Client: My target is a NIPSNAP family protein from the Rhizobium/Agrobacterium group: MITCYLKYTIDPHKLAEFEDYARLWIPIVNRMGGTHHGYFLPSEGANNIALALFSFPSLAAYEDYRARMAVDPECIAAYELDKCNRSIISFERSFMRPMFG

My starting antibody Fv is: VH: QVQLQESGPGLVKPSETLSLTCSISGVFNDRALWSWIRQSPGKGLEWIGYIFLSTFTEYNPSLKSRLTISVDTSKNQFSLKITSVTAADTAVYYCASRRSENGKIYSYWGQGTPVTVSS VL: EIVLTQSPATLSVSPGGRASLSCRASQSIENALSWYQQKPGQAPRLVIYGVSTRATDISPRFSGSRSGTDFNLTISRMQSGDFAVYFCQQIKEIPFTFGQGTKLEIK

Predicted structure:
């Protein structure tokens, strides 16, 4: 099992737009063979950092997910929405070995 | 299961507004791409645009300045308006949906409605 | 805008035969290509998406492939219901353009 860690630097004036965008991806990851562990939004501390965590059985499963999302109509529309909203300034993506207890 | 049916006037005068409605039987899902496509002998199949999440629209840039796509969830309908029509807008108009579900992509189309732009 | 060029314009095939239809994209669309079938007086019907994935209830006689920006739809053991016009469509970027079509007719 491998966990994808995403750290987003977001426009703090566009948190609502980011939340709308983020909410789209939870069911997408779950229907494409992953397990989405949720988004973690600014609360106390930095006002422009959000995290997302989701896991796949392997890197091969993650690569299959990437290929399927590239031709998925909902994913394509979500990408076009993000182009319009521009809530995400940048992101970092890392793959980690999960340890749940 | 989704069934789609276009309705609207079959004849529209030049410079007026073409207005079509697509009635949806079955479950309305705003994560689907609710789209309009038209077909003419001269241009074949042409993608017009879609509405997503009931509010976000994307339009063919060649038509964008004249287009409006909107949804009425209370009536289970979505609509197309094209302003300032010309003979080039004469076509069969289809409404369609495209959605990913259970790892598969589903595509449903209406039967098409012919629209002629003529004086 | 991405142009899809289909060839041939018309293809004649005997029943039971094999048809191969070509679609070439003017630039990379990766795997974001679909094939539609349209019979006279009917709306297009999705046959293949993502280059090679058959839509629901589509016979395994239909298959799709890609080499770079060249895409093919292959129909084996042609049946009477397979004679129609076929269109490719890309959904890599808007506008989601269609090819001009290939008419598949009885030889």
């Amino acid at each position: 099992m491998i966990t994808c860690y995403l750290k987003y630097t977001i426009d703090p004036h566009k948190l609502a737009e980011f939340e709308d965008y983020a909410r789209l991806w939870i069911p997408i990851v779950n229907r494409m063979g992953g397990t989405h562990h949720g988004y973690f939004l600014p609360s106390e501390g930095a006002n422009n950092i959000a995290l997302a965590l989701f896991s796949f059985p392997s890197l091969a499963a993650y690569e299959d997910y990437r290929a399927r999302m590239a031709v998925d109509p909902e994913c394509i529309a979500a990408y076009e929405l993000d182009k319009c909203n521009r809530s995400i300034i940048s992101f970092e993506r890392s793959f980690m070995r999960p340890m749940f207890g | 299961q989704v069934q789609l049916q276009e309705s609207g006037p079959g004849l529209v005068k030049p410079s007026e507004t073409l207005s079509l409605t697509c009635s949806i039987s079955g479950v309305f899902n705003d994560r689907a791409l609710w789209s309009w496509i038209r077909q003419s002998p001269g241009k074949g199949l042409e993608w017009i645009g879609y509405i997503f999440l009931s509010t976000f629209t994307e339009y063919n840039p060649s038509l964008k300045s004249r287009l409006t796509i909107s949804v009425d969830t209370s009536k289970n309908q979505f609509s197309l308006k094209i302003t300032s029509v010309t003979a080039a807008d004469t076509a069969v108009y289809y409404c369609a949906s495209r959605r990913s579900e259970n790892g598969k992509i589903y595509s449903y189309w209406g039967q098409g409605t012919p629209v002629t732009v003529s004086s | 805008e991405i142009v899809l060029t289909q060839s041939p314009a018309t293809l004649s095939v005997s029943p039971g035969g094999r048809a191969s239809l070509s679609c070439r994209a003017s630039q990379s669309i990766e795997n974001a290509l679909s094939w539609y079938q349209q019979k006279p007086g009917q709306a297009p019907r999705l046959v293949i998406y993502g280059v090679s994935t058959r839509a629901t209830d589509i016979s395994p006689r239909f298959s799709g492939s890609r080499s770079g920006t060249d895409f093919n739809l292959t129909i084996s053991r042609m049946q009477s219901g397979d004679f129609a016009v076929y269109f490719c469509q890309q959904i890599k970027e808007i506008p989601f353009t269609f090819g001009q079509g290939t008419k598949l007719e009885i030889k």

How does it sit?

Consultant: Every structure and change in binding here is a prediction, not a measurement. Numbering runs sequentially along each chain; binder residues carry HC (heavy) or LC (light), and all others are the target's.

The Fv rests on a mostly helical surface. HC L33, HC R98 and HC I105 gather around target P73, while CDR-H2 covers L24, E74, A77, E80 and L81. HC R31 and HC S100 supply hydrogen bonds, and CDR-L3 meets target V71 and I76.

Client: HC L33 lies against target P73. I only have budget for variants that improve binding. Does HC L33Y qualify?

Consultant: It doesn't; predicted binding drops sharply. The variant has no reliable placement on the target, perhaps because tyrosine is too bulky here.

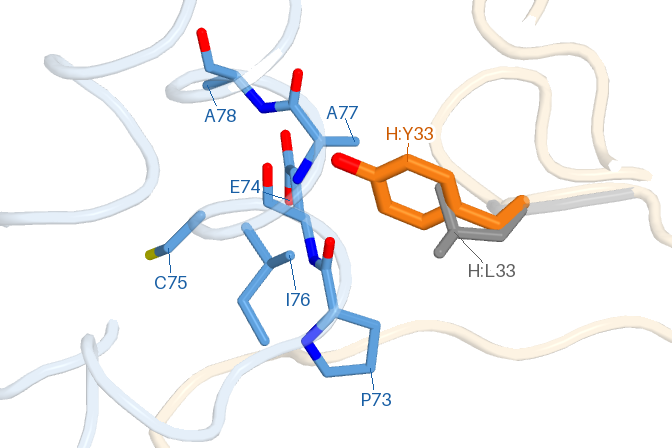
HC L33Y is laid onto the starting pose near target P73 and A77, with the old side chain gray, the new one orange and the target blue. In every panel, a dashed line is a polar contact in that particular model; a bond that most other predictions lack is treated as absent in the text.

Client: HC F52 touches target L24, E74 and A77. What does HC F52I do to affinity?

Consultant: It lowers predicted affinity greatly. Isoleucine keeps E74 and A77 but loses L24, suggesting that the ring is needed to span this patch.

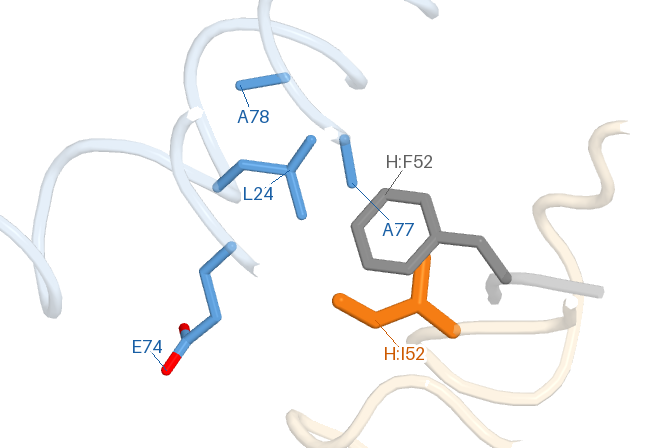
HC F52I is shown with target L24, E74 and A77.

Client: LC A32 grazes target A70 and V71. True or false: LC A32S makes the Fv a weaker binder.

Consultant: False; its computed binding barely shifts. Serine hydrogen-bonds to the A70 backbone, which may only repay the cost of taking its hydroxyl out of water. Neutral mutations are not carried forward.

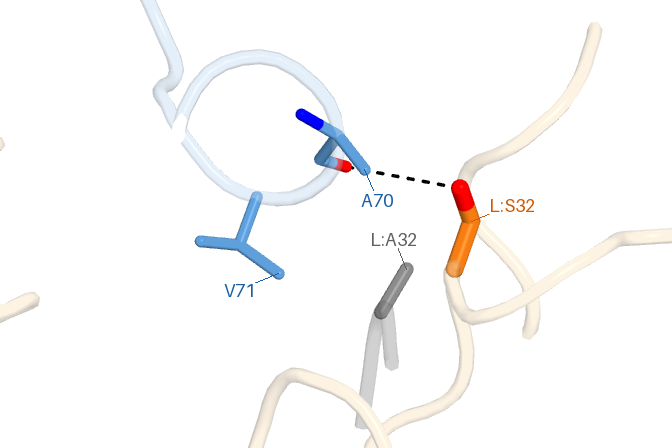
LC A32S is shown with target A70 and V71.

Client: HC S100 hydrogen-bonds to target R31 and D72. Would HC S100Y compromise the hold?

Consultant: Yes, the modelled hold weakens. Tyrosine leans on both residues but makes neither hydrogen bond, and packing seems a poor substitute at this charged spot.

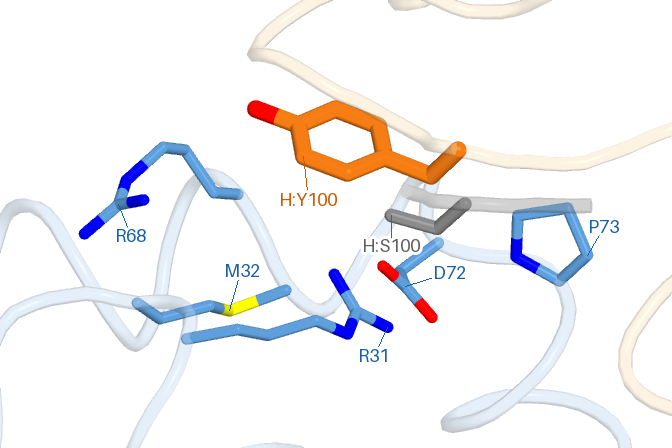
HC S100Y is shown with target R31 and D72.

Client: Back to HC L33, on target P73. What is the net effect of HC L33F?

Consultant: A large predicted loss, again without a dependable pose. Both aromatics fail, so the likely problem is the ring's size and shape rather than tyrosine's hydroxyl.

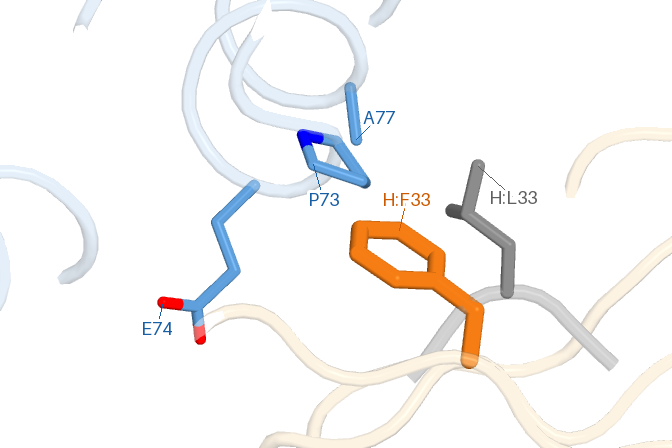
HC L33F is shown with target P73, E74 and A77.

Client: HC R98 also rests on target P73. Does HC R98F qualify for my budget?

Consultant: It qualifies; predicted binding goes up, and this becomes the parent sequence. Phenylalanine keeps the P73 contact, although HC S100 loses its hydrogen bond to target R31. Aromatic faces pack well against proline, and this one probably also avoids the cost of partly burying a charge.

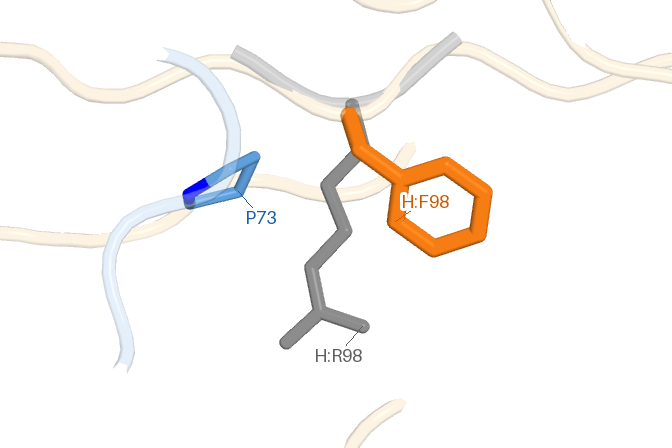
HC R98F is shown with target P73.

Client: LC K92 has no lasting contact with the target. What does LC K92R do to affinity?

Consultant: Nothing meaningful; expected affinity holds steady. Arginine keeps the charge and likewise finds no stable partner.

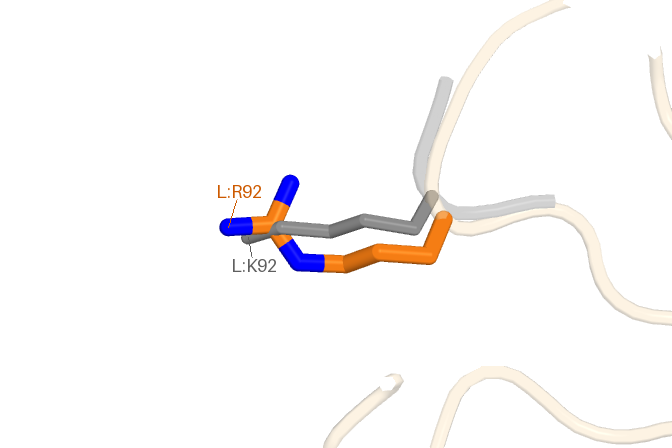
LC K92R is shown with no target residue near enough to draw.

Client: HC E58 presses against target E80, putting two negative charges together. True or false: HC E58N weakens binding.

Consultant: False; predicted binding hardly moves. Asparagine removes the repulsion but only brushes E80, so the lost packing may cancel the relief.

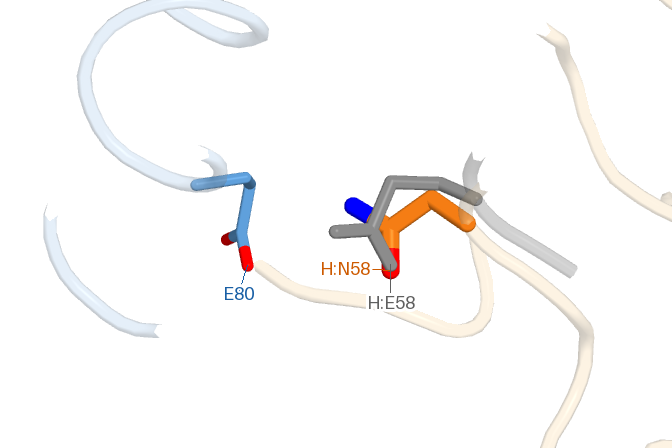
HC E58N is shown with target E80.

Client: In the parent sequence, LC A32 just skims target V71. Would LC A32Y compromise the hold?

Consultant: Yes, severely, in the prediction. Tyrosine reaches A70, LC Y49 meets V71, and HC S100 regains its bond to target R31. However, HC R31 loses a hydrogen bond to the R23 backbone, and HC F56 leaves E80 and C84. Since serine is tolerated, the bulky ring probably nudges the whole Fv out of position.

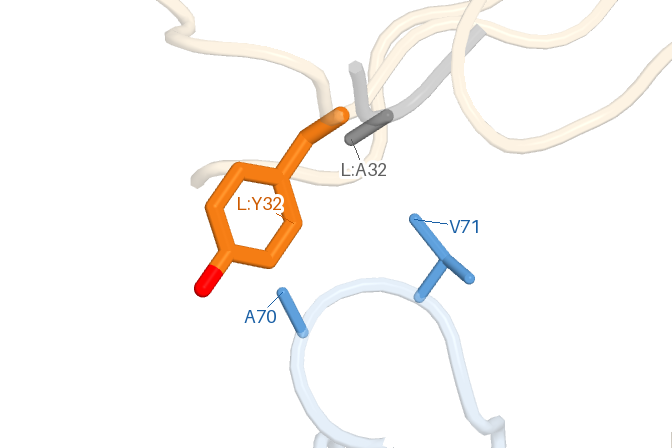
LC A32Y is shown with target A70 and V71.

Client: HC R31 hydrogen-bonds to the backbones of target R23 and L24, touches L24, P27 and E74, and forms a salt bridge with E74. What is the net effect of HC R31Y?

Consultant: A large loss in computed binding. Tyrosine still meets P27 and E74, but the salt bridge and backbone bonds vanish, and HC F56 slips off E80 and C84. Arginine apparently suits this site because it offers both positive charge and several hydrogen-bond donors.

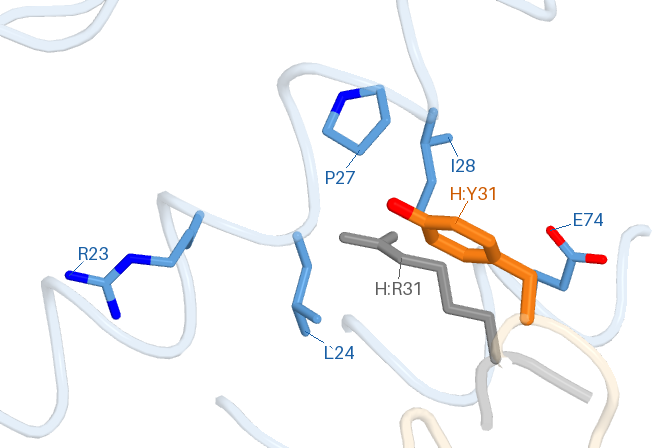
HC R31Y is shown with target R23, L24, P27 and E74.

Client: HC F56 lies across target E80, L81 and C84. Does HC F56Y earn a place in my budget?

Consultant: It doesn't; predicted binding is flat. Tyrosine keeps L81 and hydrogen-bonds to D20 but gives up E80 and C84, which looks like an even trade.

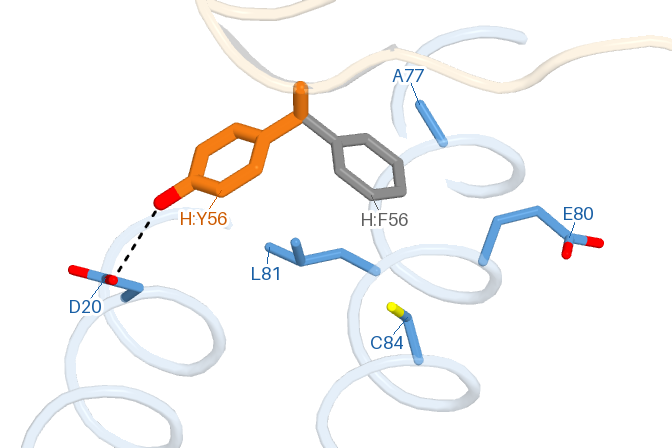
HC F56Y is shown with target D20, E80, L81 and C84.

Client: HC E58 still sits against the like-charged target E80. What does HC E58M do to affinity?

Consultant: It raises predicted affinity, so this mutation joins HC R98F in the parent sequence. Methionine lies along E80 without repelling it. Asparagine also removes the charge yet gains nothing, so the benefit probably requires a neutral side chain long enough to keep packing.

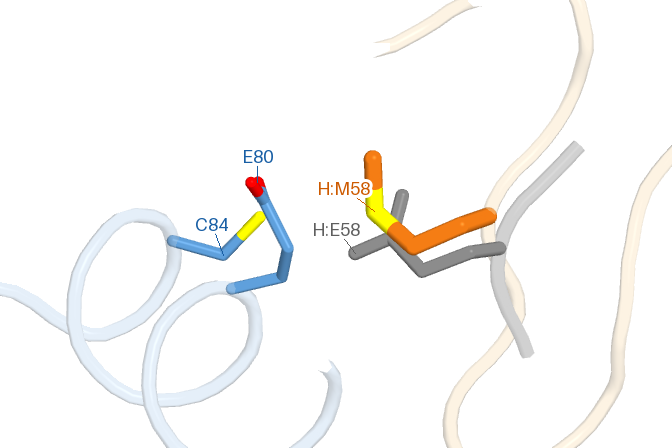
HC E58M is shown with target E80 and C84.

Client: LC I91 contacts target V71 and I76. True or false: LC I91F makes a weaker binder.

Consultant: True, it is predicted to be weaker. Phenylalanine keeps I76 but loses V71. Some contacts form elsewhere, but HC R31 stops packing against L24 and HC F56 leaves E80 and C84, suggesting that the ring disturbs the wider fit.

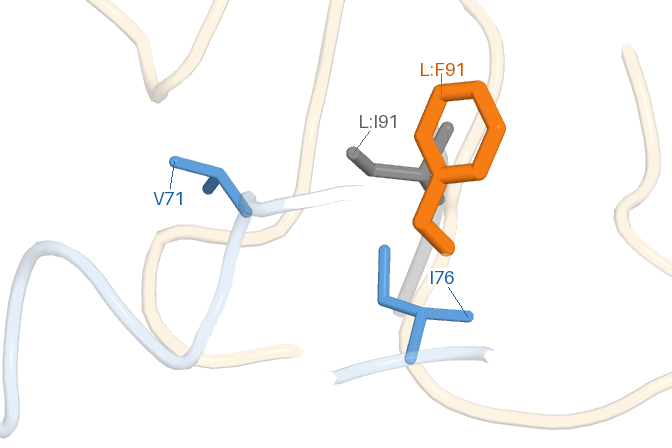
LC I91F is shown with target V71 and I76.

Client: LC N31 makes only glancing contact with target V71. Would LC N31P compromise the hold?

Consultant: Unlikely; the modelled hold stays about the same. Proline settles against A70 and V71, and HC I105 also reaches V71. The contacts don't explain why this step gains nothing.

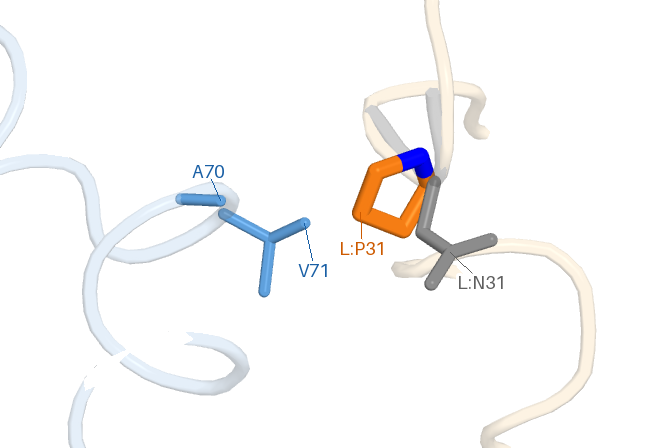
LC N31P is shown with target A70 and V71.

Client: What is the net effect of shortening LC I91, on target V71 and I76, with LC I91V?

Consultant: No net effect is predicted. Valine holds I76 and lets go of V71, while HC I105 picks up V71, possibly compensating.

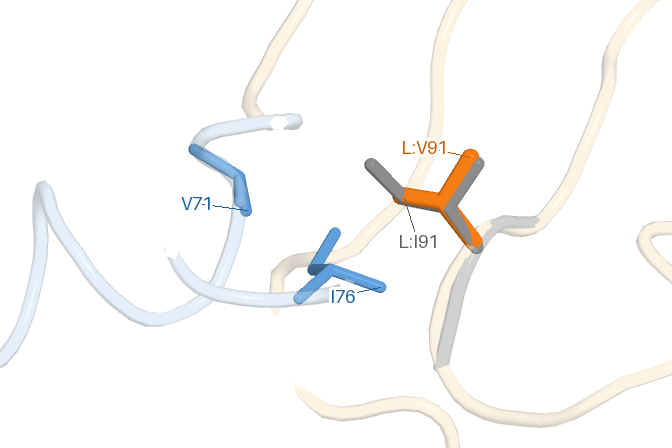
LC I91V is shown with target V71 and I76.

Client: LC I94 scarcely reaches target E80. Does LC I94M qualify as an improvement?

Consultant: It doesn't; computed binding is flat. Methionine also only grazes E80, so it seems to add little.

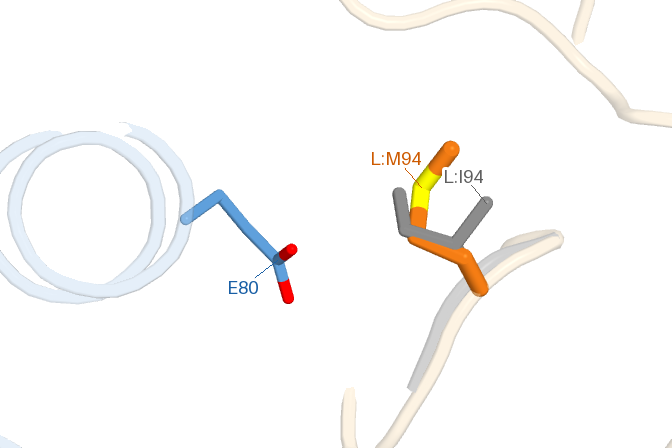
LC I94M is shown with target E80.

Client: From that same light contact with target E80, what does LC I94H do to affinity?

Consultant: Nothing meaningful is predicted. Histidine makes fuller contact with E80, and LC F96 meets I76, but this packing appears to be worth little.

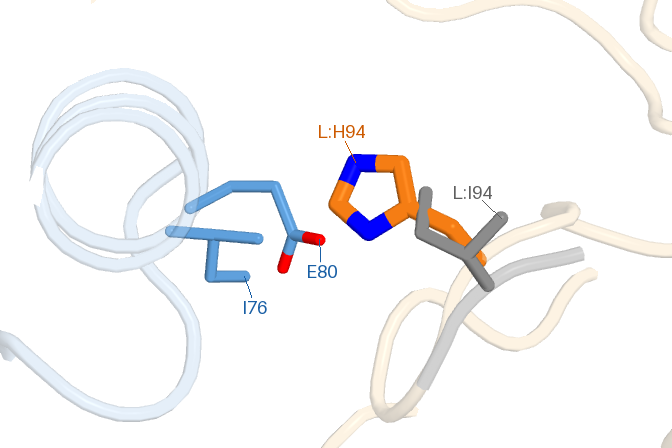
LC I94H is shown with target I76 and E80.

Client: True or false: LC I94R, replacing that isoleucine at the fringe of target E80, weakens binding.

Consultant: True, predicted binding falls. Arginine lies against E80 and forms a salt bridge with it, and HC S100 regains its bond to target R31, so the contacts don't account for the loss. Dehydrating and immobilizing the charged side chain may cost more than the bridge returns.

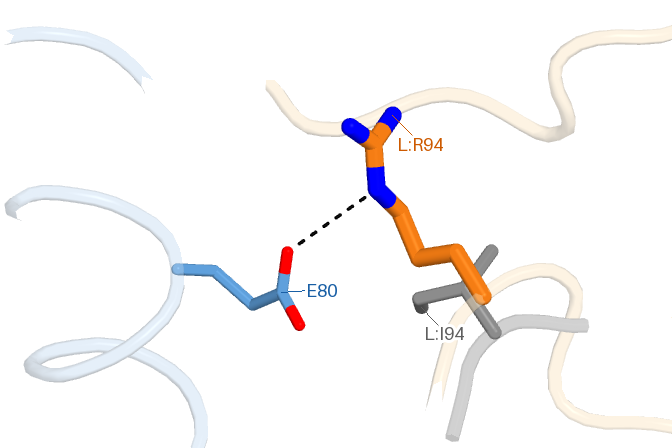
LC I94R is shown with target E80.

Client: Which design comes out best overall?

Consultant: HC R98F + HC E58M, with a confidently modelled interface and far better predicted binding than the start. Its sequence is: VH: QVQLQESGPGLVKPSETLSLTCSISGVFNDRALWSWIRQSPGKGLEWIGYIFLSTFTMYNPSLKSRLTISVDTSKNQFSLKITSVTAADTAVYYCASFRSENGKIYSYWGQGTPVTVSS VL: EIVLTQSPATLSVSPGGRASLSCRASQSIENALSWYQQKPGQAPRLVIYGVSTRATDISPRFSGSRSGTDFNLTISRMQSGDFAVYFCQQIKEIPFTFGQGTKLEIK

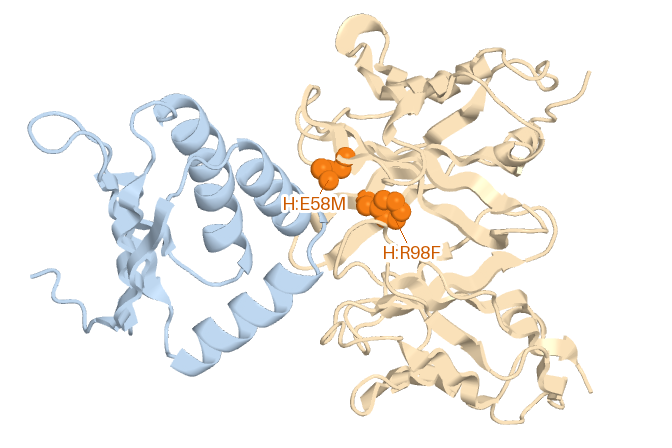
The whole complex shows the target in pale blue and the binder in pale orange, with HC R98F + HC E58M as orange spheres.

Client: So what does this target want from a binder?

Consultant: The predictions favor a close, nonpolar fit around target P73, with phenylalanine at HC 98 and leucine at HC 33. They favor phenylalanine at HC 52 to span L24, E74 and A77, and a long, neutral side chain at HC 58 against E80. The polar anchors are arginine at HC 31, for E74 and the L24 backbone, and serine at HC 100, for D72. Either phenylalanine or tyrosine serves at HC 56 over L81, and either isoleucine or valine at LC 91 over I76.

They disfavor aromatic rings at HC 33, LC 32 and LC 91, replacing either polar anchor with tyrosine, and arginine at LC 94. An extra hydrogen bond or salt bridge is not enough by itself. Both predicted gains come from replacing a charged residue already at the interface with a nonpolar one that keeps its contact.